Interviewer: The target is a NinX family phage protein from Burkholderiaceae, with the sequence: MKVTELIGPLLDYWVARATRIEDVVSIQKSVLGVEACYLLDTEDNTWRLFCPSVRWADGGPIIARFAIAIWRGEGRWLAILPGSNGGAYSGGDDYIDARGYDCYAGATPLIAAMRAYVASKFGESVDDSETQR

The starting minibinder is: MSIAEKIEHNTMTLEAMQKAFADGEPSLFALILKGGETWLVRVKKSEEAKYARYFKREIRELEAQQ

Computed backbone of the complex, before any changes:
């Protein structure tokens, strides 16, 4: 599956995988039919909701830790990690060329940023046969 | 979430839990609103009465706040 197609719980799952939380992340459906990504809280042996592509409380720390650049261009949100394009936005004549280099788009800033983060760890594609159900 | 939305959530969860167990499910996942967070818990059929009391109490307490 292409990273540009990741959305919702599947995007959140791969964000968790990008942090190398392999055995403590799961996508589950509640009795109300709501599907979401959960992280195991080992202190309480309970599962906490993890929605970095929806909740700033979950996604904001990731954006800050990895200095993810986010901007609005051509009617969409765009994101890139530092060093992705050899300093395309860090040069002396500070400007950003988002066209075709390691930048990722989304309908929201969080979606764009989380896609860029996942791609920074796994490249342009992930194997969706590895998702836990 | 507003108080009204929390009441609706707890009411829907209680009803869905009771229906699922009546339909023969041995266990299910329920969402608990606690401490400003959302928690996923597995509920066994044997625990239905315990969680039914929990959701009913939460609904009553929330209704008292309206």

Designer: All structures and outcomes here come from computation, not from measurement.

Interviewer: Binder F29, in strand 1, rests against target Q28 and makes a backbone hydrogen bond with target V31. Is F29V predicted to bind more poorly, as my colleague thinks?

Designer: Yes, predicted binding is weaker, so the starting design remains the baseline. The mutant cannot be placed reliably on the target, which leaves no contacts to explain the loss.

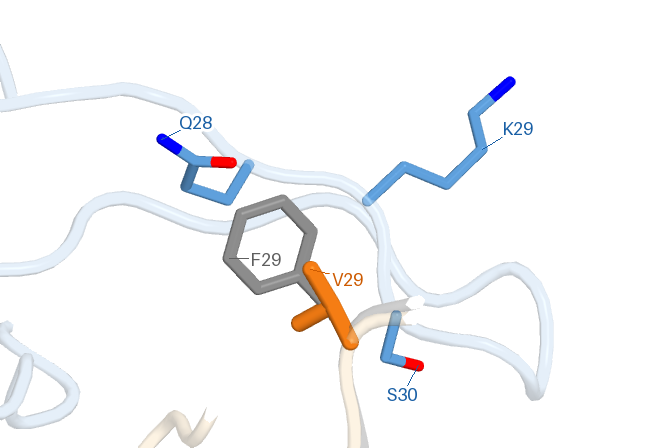
F29V beside target Q28, K29 and S30, with the old side chain gray, the new one orange and target residues blue. Dashes in these pictures mark polar contacts in a single prediction; some don't hold up in repeat predictions, and the text doesn't count them.

Interviewer: Binder L31, also in strand 1, lies against target S30 and Y38. Can L31E be regarded as beneficial?

Designer: Yes, the predicted gain is large, and this becomes the baseline. E31 touches target S30 and hydrogen-bonds to it. Elsewhere, binder H9 picks up target L32, while binder W39 loses target D41. A carboxylate probably suits these hydroxyl-bearing neighbors better than leucine, whose side chain cannot hydrogen-bond.

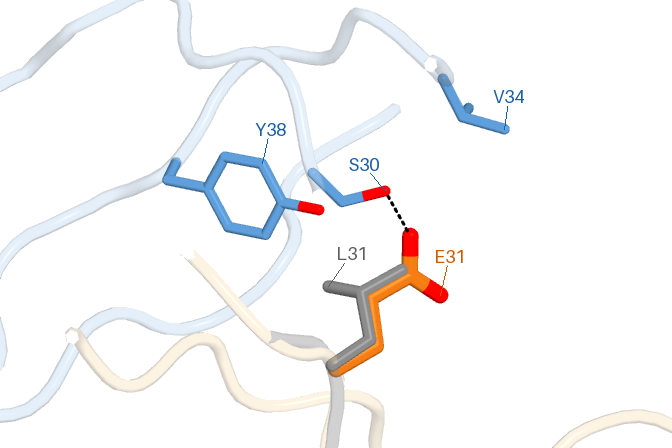
L31E with target S30, V34 and Y38.

Interviewer: In strand 2, binder E37 forms a salt bridge with target R55. True or false: E37W would boost affinity.

Designer: False; predicted affinity stays about level, and the baseline keeps E37. Tryptophan gives up the salt bridge and leans on target R48, so one interaction may roughly pay for the other.

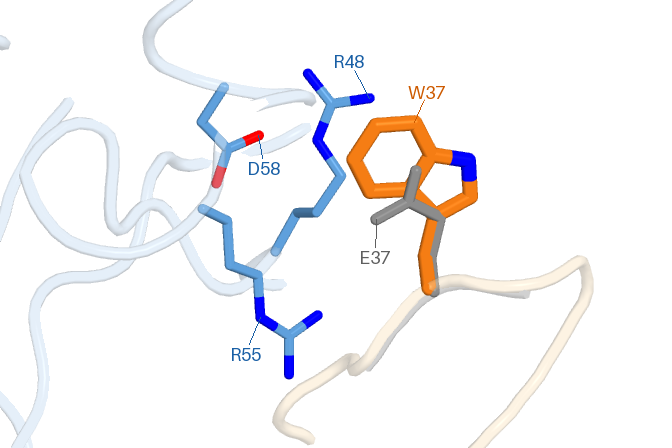
E37W with target R48, R55 and D58.

Interviewer: On this baseline, binder F29 still touches target Q28 and bonds to the backbone of target V31. Is the F29V mutant worse at binding here?

Designer: Yes, far worse in the prediction, so F29 stays. V29 keeps the backbone bond and contacts target S30 instead of Q28, while binder E31 gains a hydrogen bond to target Y38. Valine branches close to the backbone and may fit awkwardly, but the contacts don't explain so large a drop.

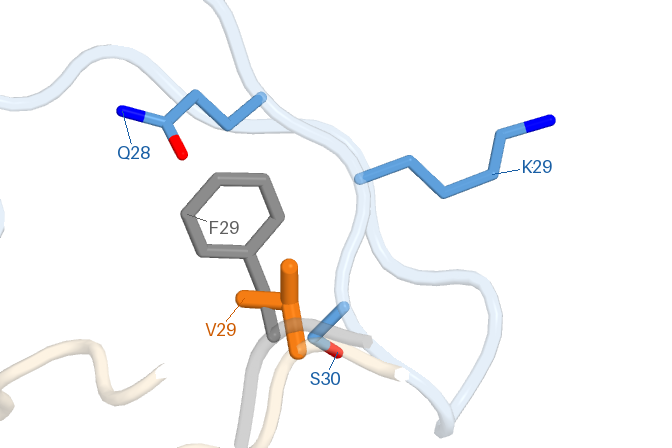
F29V with target Q28, K29 and S30.

Interviewer: Consider E31F, replacing the binder glutamate that touches and hydrogen-bonds to target S30. Does it raise, lower or preserve binding?

Designer: It lowers predicted binding sharply, and E31 is retained. No dependable bound arrangement emerges. Phenylalanine, like the original leucine, is nonpolar, which suggests that this spot prefers a hydrogen-bond acceptor to hydrophobic bulk.

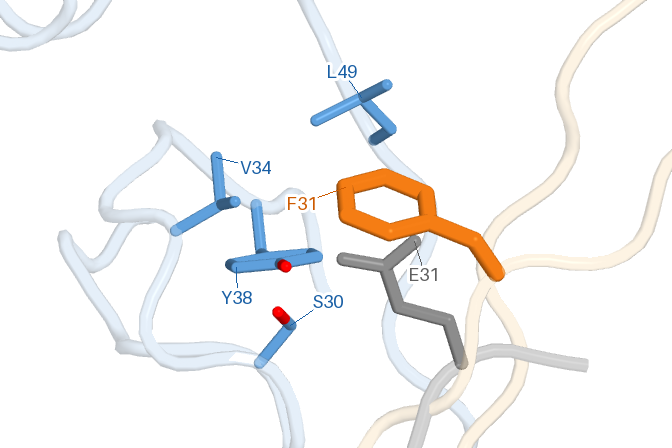
E31F with target S30, V34, Y38 and L49.

Interviewer: E37I replaces the binder glutamate paired with target R55. My colleague expects poorer binding than the baseline. What is your view?

Designer: It is predicted to bind more strongly, so E37I joins L31E in the baseline. I37 settles against target R48, and binder W39 regains target D41. Isoleucine favors strands and may fit the hydrocarbon stem of that arginine. Tryptophan reaches R48 too without a gain, so the contact alone seems insufficient.

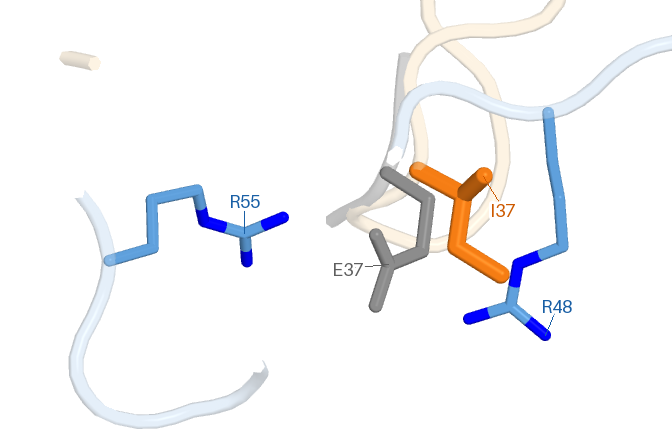
E37I with target R48 and R55.

Interviewer: Binder L40, in strand 2, nestles among target Q28, S30 and Y38, and its backbone hydrogen-bonds to that of target W47. Can L40E be considered beneficial?

Designer: No, it is predicted to be highly detrimental, and L40 stays. The mutant has no trustworthy placement. Leucine probably covers the tyrosine ring and its neighbors, where a charged group would have to shed water at a cost.

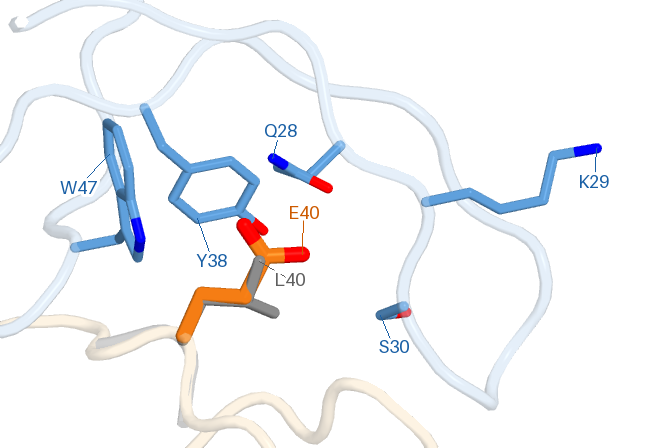
L40E overlaid on the earlier design's pose, with target Q28, K29, S30, Y38 and W47.

Interviewer: In helix 1, binder H9 contacts target L32. True or false: H9N would increase affinity.

Designer: False; computed affinity hardly moves, and the baseline keeps H9. Asparagine only grazes target L32, and binder E31 loses both its hydrogen bond and its packing with target S30. Apparently neither the histidine contact nor that particular bond is essential, so the bond alone is unlikely to explain the value of E31.

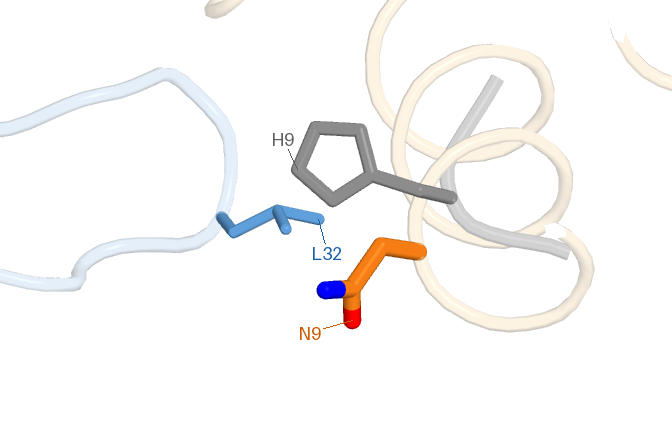
H9N with target L32.

Interviewer: Binder G36 sits in a loop, just brushing target R55. Is the G36I mutant worse at binding than the baseline?

Designer: Yes, it is modelled as much worse, so glycine stays. The binder sits differently on the target, with I36 only skimming target W56 and A57. Glycine allows backbone angles that isoleucine resists, so the loop may need that freedom, or simply lack room for a side chain.

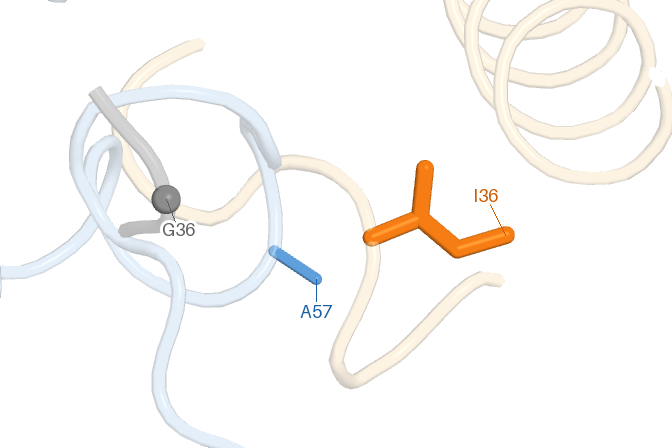
G36I with target A57, the old binder superimposed on the new pose.

Interviewer: Consider L28R, in strand 1, where the binder leucine presses against target V31. Does it raise, lower or preserve binding?

Designer: It greatly lowers expected binding and is not carried forward. The prediction settles on no convincing complex. A likely reason is that valine offers a small nonpolar surface, with nothing to satisfy the charge of arginine.

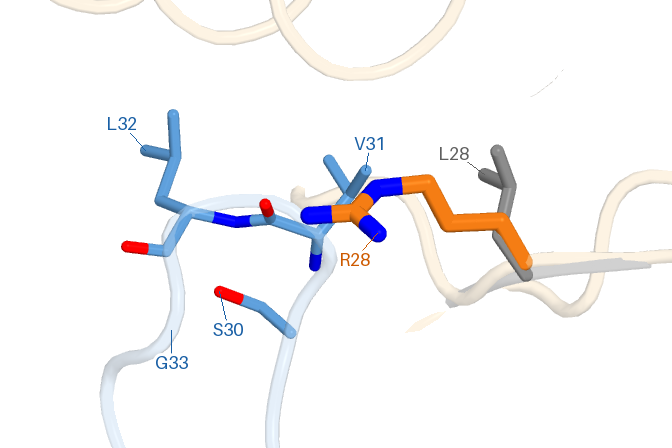
L28R overlaid on the earlier design's pose, with target S30, V31, L32 and G33.

Interviewer: E31K reverses the charge of the binder residue that contacts and hydrogen-bonds to target S30. Is my colleague correct to expect poorer binding?

Designer: Yes, predicted binding is far poorer, and E31 stays. Where this mutant would sit is uncertain. Polarity alone seems insufficient here: the lysine side chain donates hydrogen bonds, whereas glutamate accepts them, and the negative charge itself may matter.

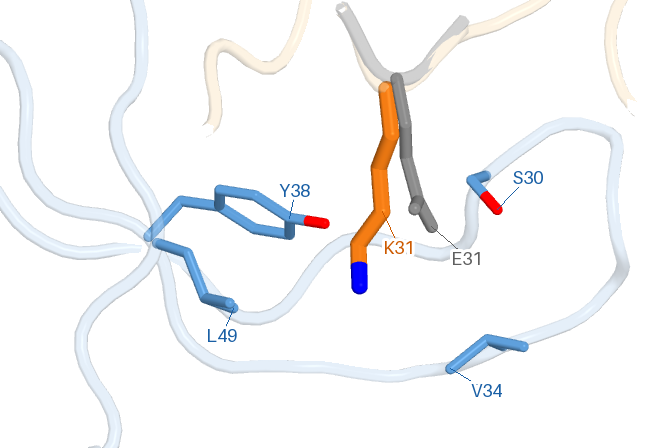
E31K overlaid on the earlier design's pose, with target S30, V34, Y38 and L49.

Interviewer: L28M puts methionine in place of the binder leucine touching target V31. Can that be regarded as beneficial?

Designer: No, it is computed to be detrimental, so leucine remains. M28 still contacts target V31, and the loss is smaller than with arginine. Staying nonpolar probably helps, but the flexible, unbranched methionine may fit less snugly than leucine.

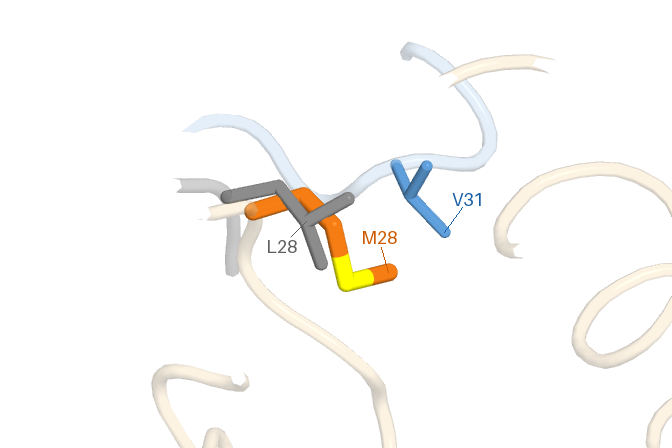
L28M with target V31.

Interviewer: F29N removes the binder ring lying against target Q28, at the position backbone-bonded to target V31. True or false: it would boost affinity.

Designer: True, predicted affinity goes up, and the baseline becomes F29N/L31E/E37I. N29 keeps the backbone bond but gives up the Q28 contact, and binder E31 no longer touches or bonds to target S30. Those losses don't explain a gain. Perhaps a small polar residue suits these polar surroundings better than phenylalanine or valine.

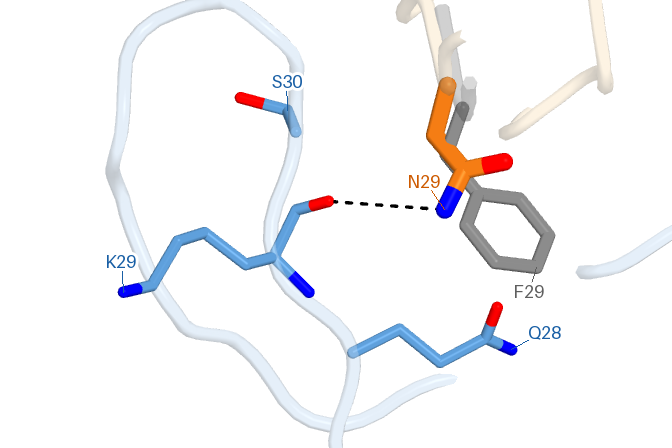
F29N with target Q28, K29 and S30.

Interviewer: Binder I37 rests on target R48. Is the I37Y mutant worse at binding than the baseline?

Designer: No, they're predicted to be comparable, and I37 is kept. Tyrosine also lies against R48, and binder E31 recovers its packing with target S30. An aromatic ring can plausibly cover arginine about as well as isoleucine does, although the bulkier tryptophan offers no advantage over glutamate on the earlier baseline.

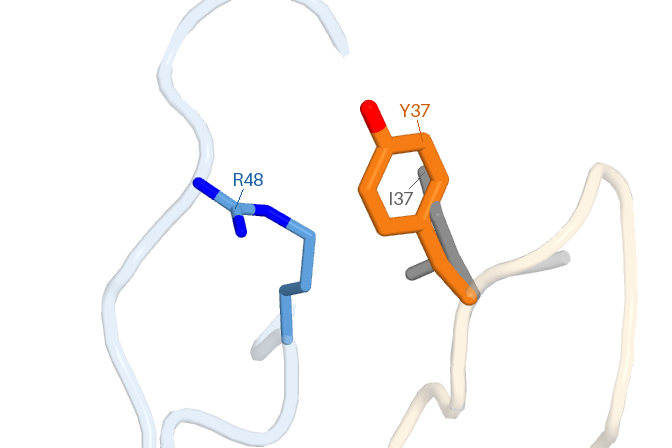
I37Y with target R48.

Interviewer: Consider N29S, where the binder asparagine holds target V31 through a backbone hydrogen bond. Does it raise, lower or preserve binding?

Designer: It preserves modelled binding, and the baseline keeps N29. Serine makes the same backbone bond. Valine can make it too, yet fares badly, so the distinction probably lies in serine and asparagine being polar and unbranched next to the backbone.

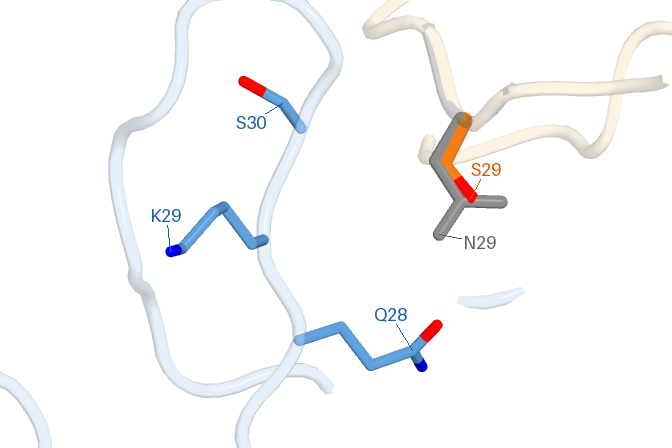
N29S with target Q28, K29 and S30.

Interviewer: L28E places an acid where the binder leucine meets target V31. My colleague thinks it binds more poorly than the baseline. Do you agree?

Designer: Yes, the predicted loss is large, so L28 stays. E28 still touches V31, but the binder shifts, and its M12 loses contact with target L32. Together with the arginine result, this suggests that the nonpolar patch tolerates neither charge.

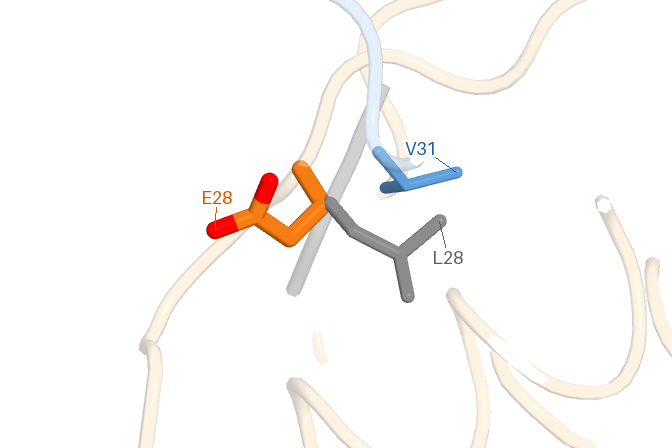
L28E with target V31.

Interviewer: Binder L40 contacts target Q28, S30 and Y38 and pairs with the backbone of target W47. Can L40K be regarded as beneficial?

Designer: No, it is predicted to be severely detrimental, and leucine is retained. No reliable binding geometry appears. Since glutamate also fares badly, the likely problem is putting either charge where leucine packs, and the long hydrocarbon stem of lysine seems unable to compensate.

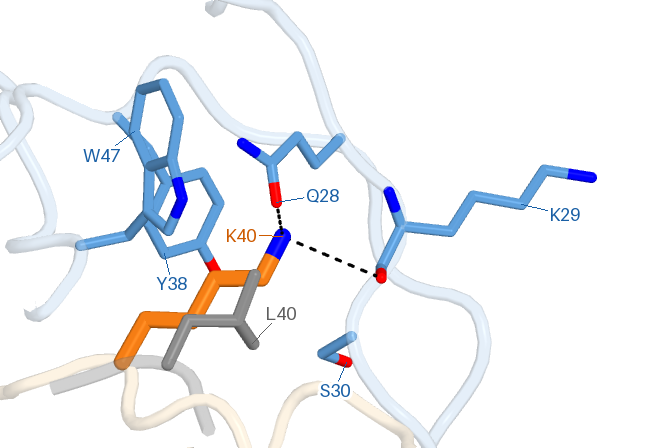
L40K overlaid on the earlier design's pose, with target Q28, K29, S30, Y38 and W47.

Interviewer: Which design comes out best overall?

Designer: F29N/L31E/E37I, which is predicted to bind far better than the start and has a confidently modelled interface. Its sequence is: MSIAEKIEHNTMTLEAMQKAFADGEPSLNAEILKGGITWLVRVKKSEEAKYARYFKREIRELEAQQ

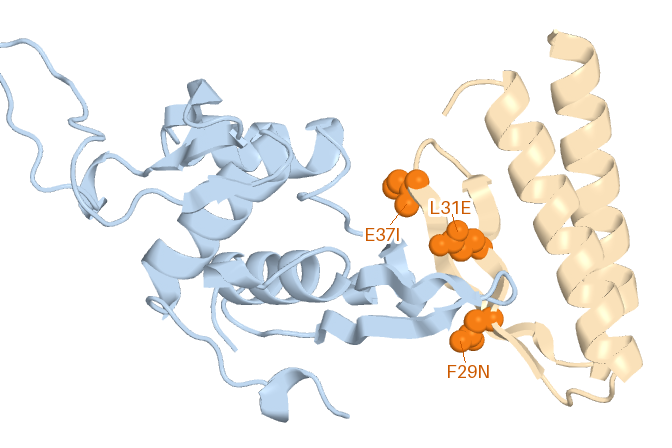
The whole final complex, with the target pale blue, the binder pale orange and the side chains of F29N/L31E/E37I as orange spheres.

Interviewer: What does this target want from a binder?

Designer: The predictions favor two strands held by backbone hydrogen bonds, from binder N29, T38 and L40 to target V31, L49 and W47 respectively. Nonpolar packing surrounds them. Binder L28 and A16 cover target V31, binder M12 meets target L32, and binder L40 sits among target Q28, S30 and Y38. Binder W39 lies against target D41, T46 and R48, though no mutant tests it.

At binder positions 28 and 40, leucine is the best of the residues tried. Position 31 favors glutamate, which hydrogen-bonds to target Y38 in the final model. Position 29 favors a small polar residue, asparagine or serine, and position 37 favors isoleucine or tyrosine against target R48. Position 9 accepts either histidine or asparagine.

On the binder, the predictions argue against either charge at 28 or 40, methionine at 28, valine at 29, leucine, phenylalanine or lysine at 31, and isoleucine in place of the loop glycine at 36.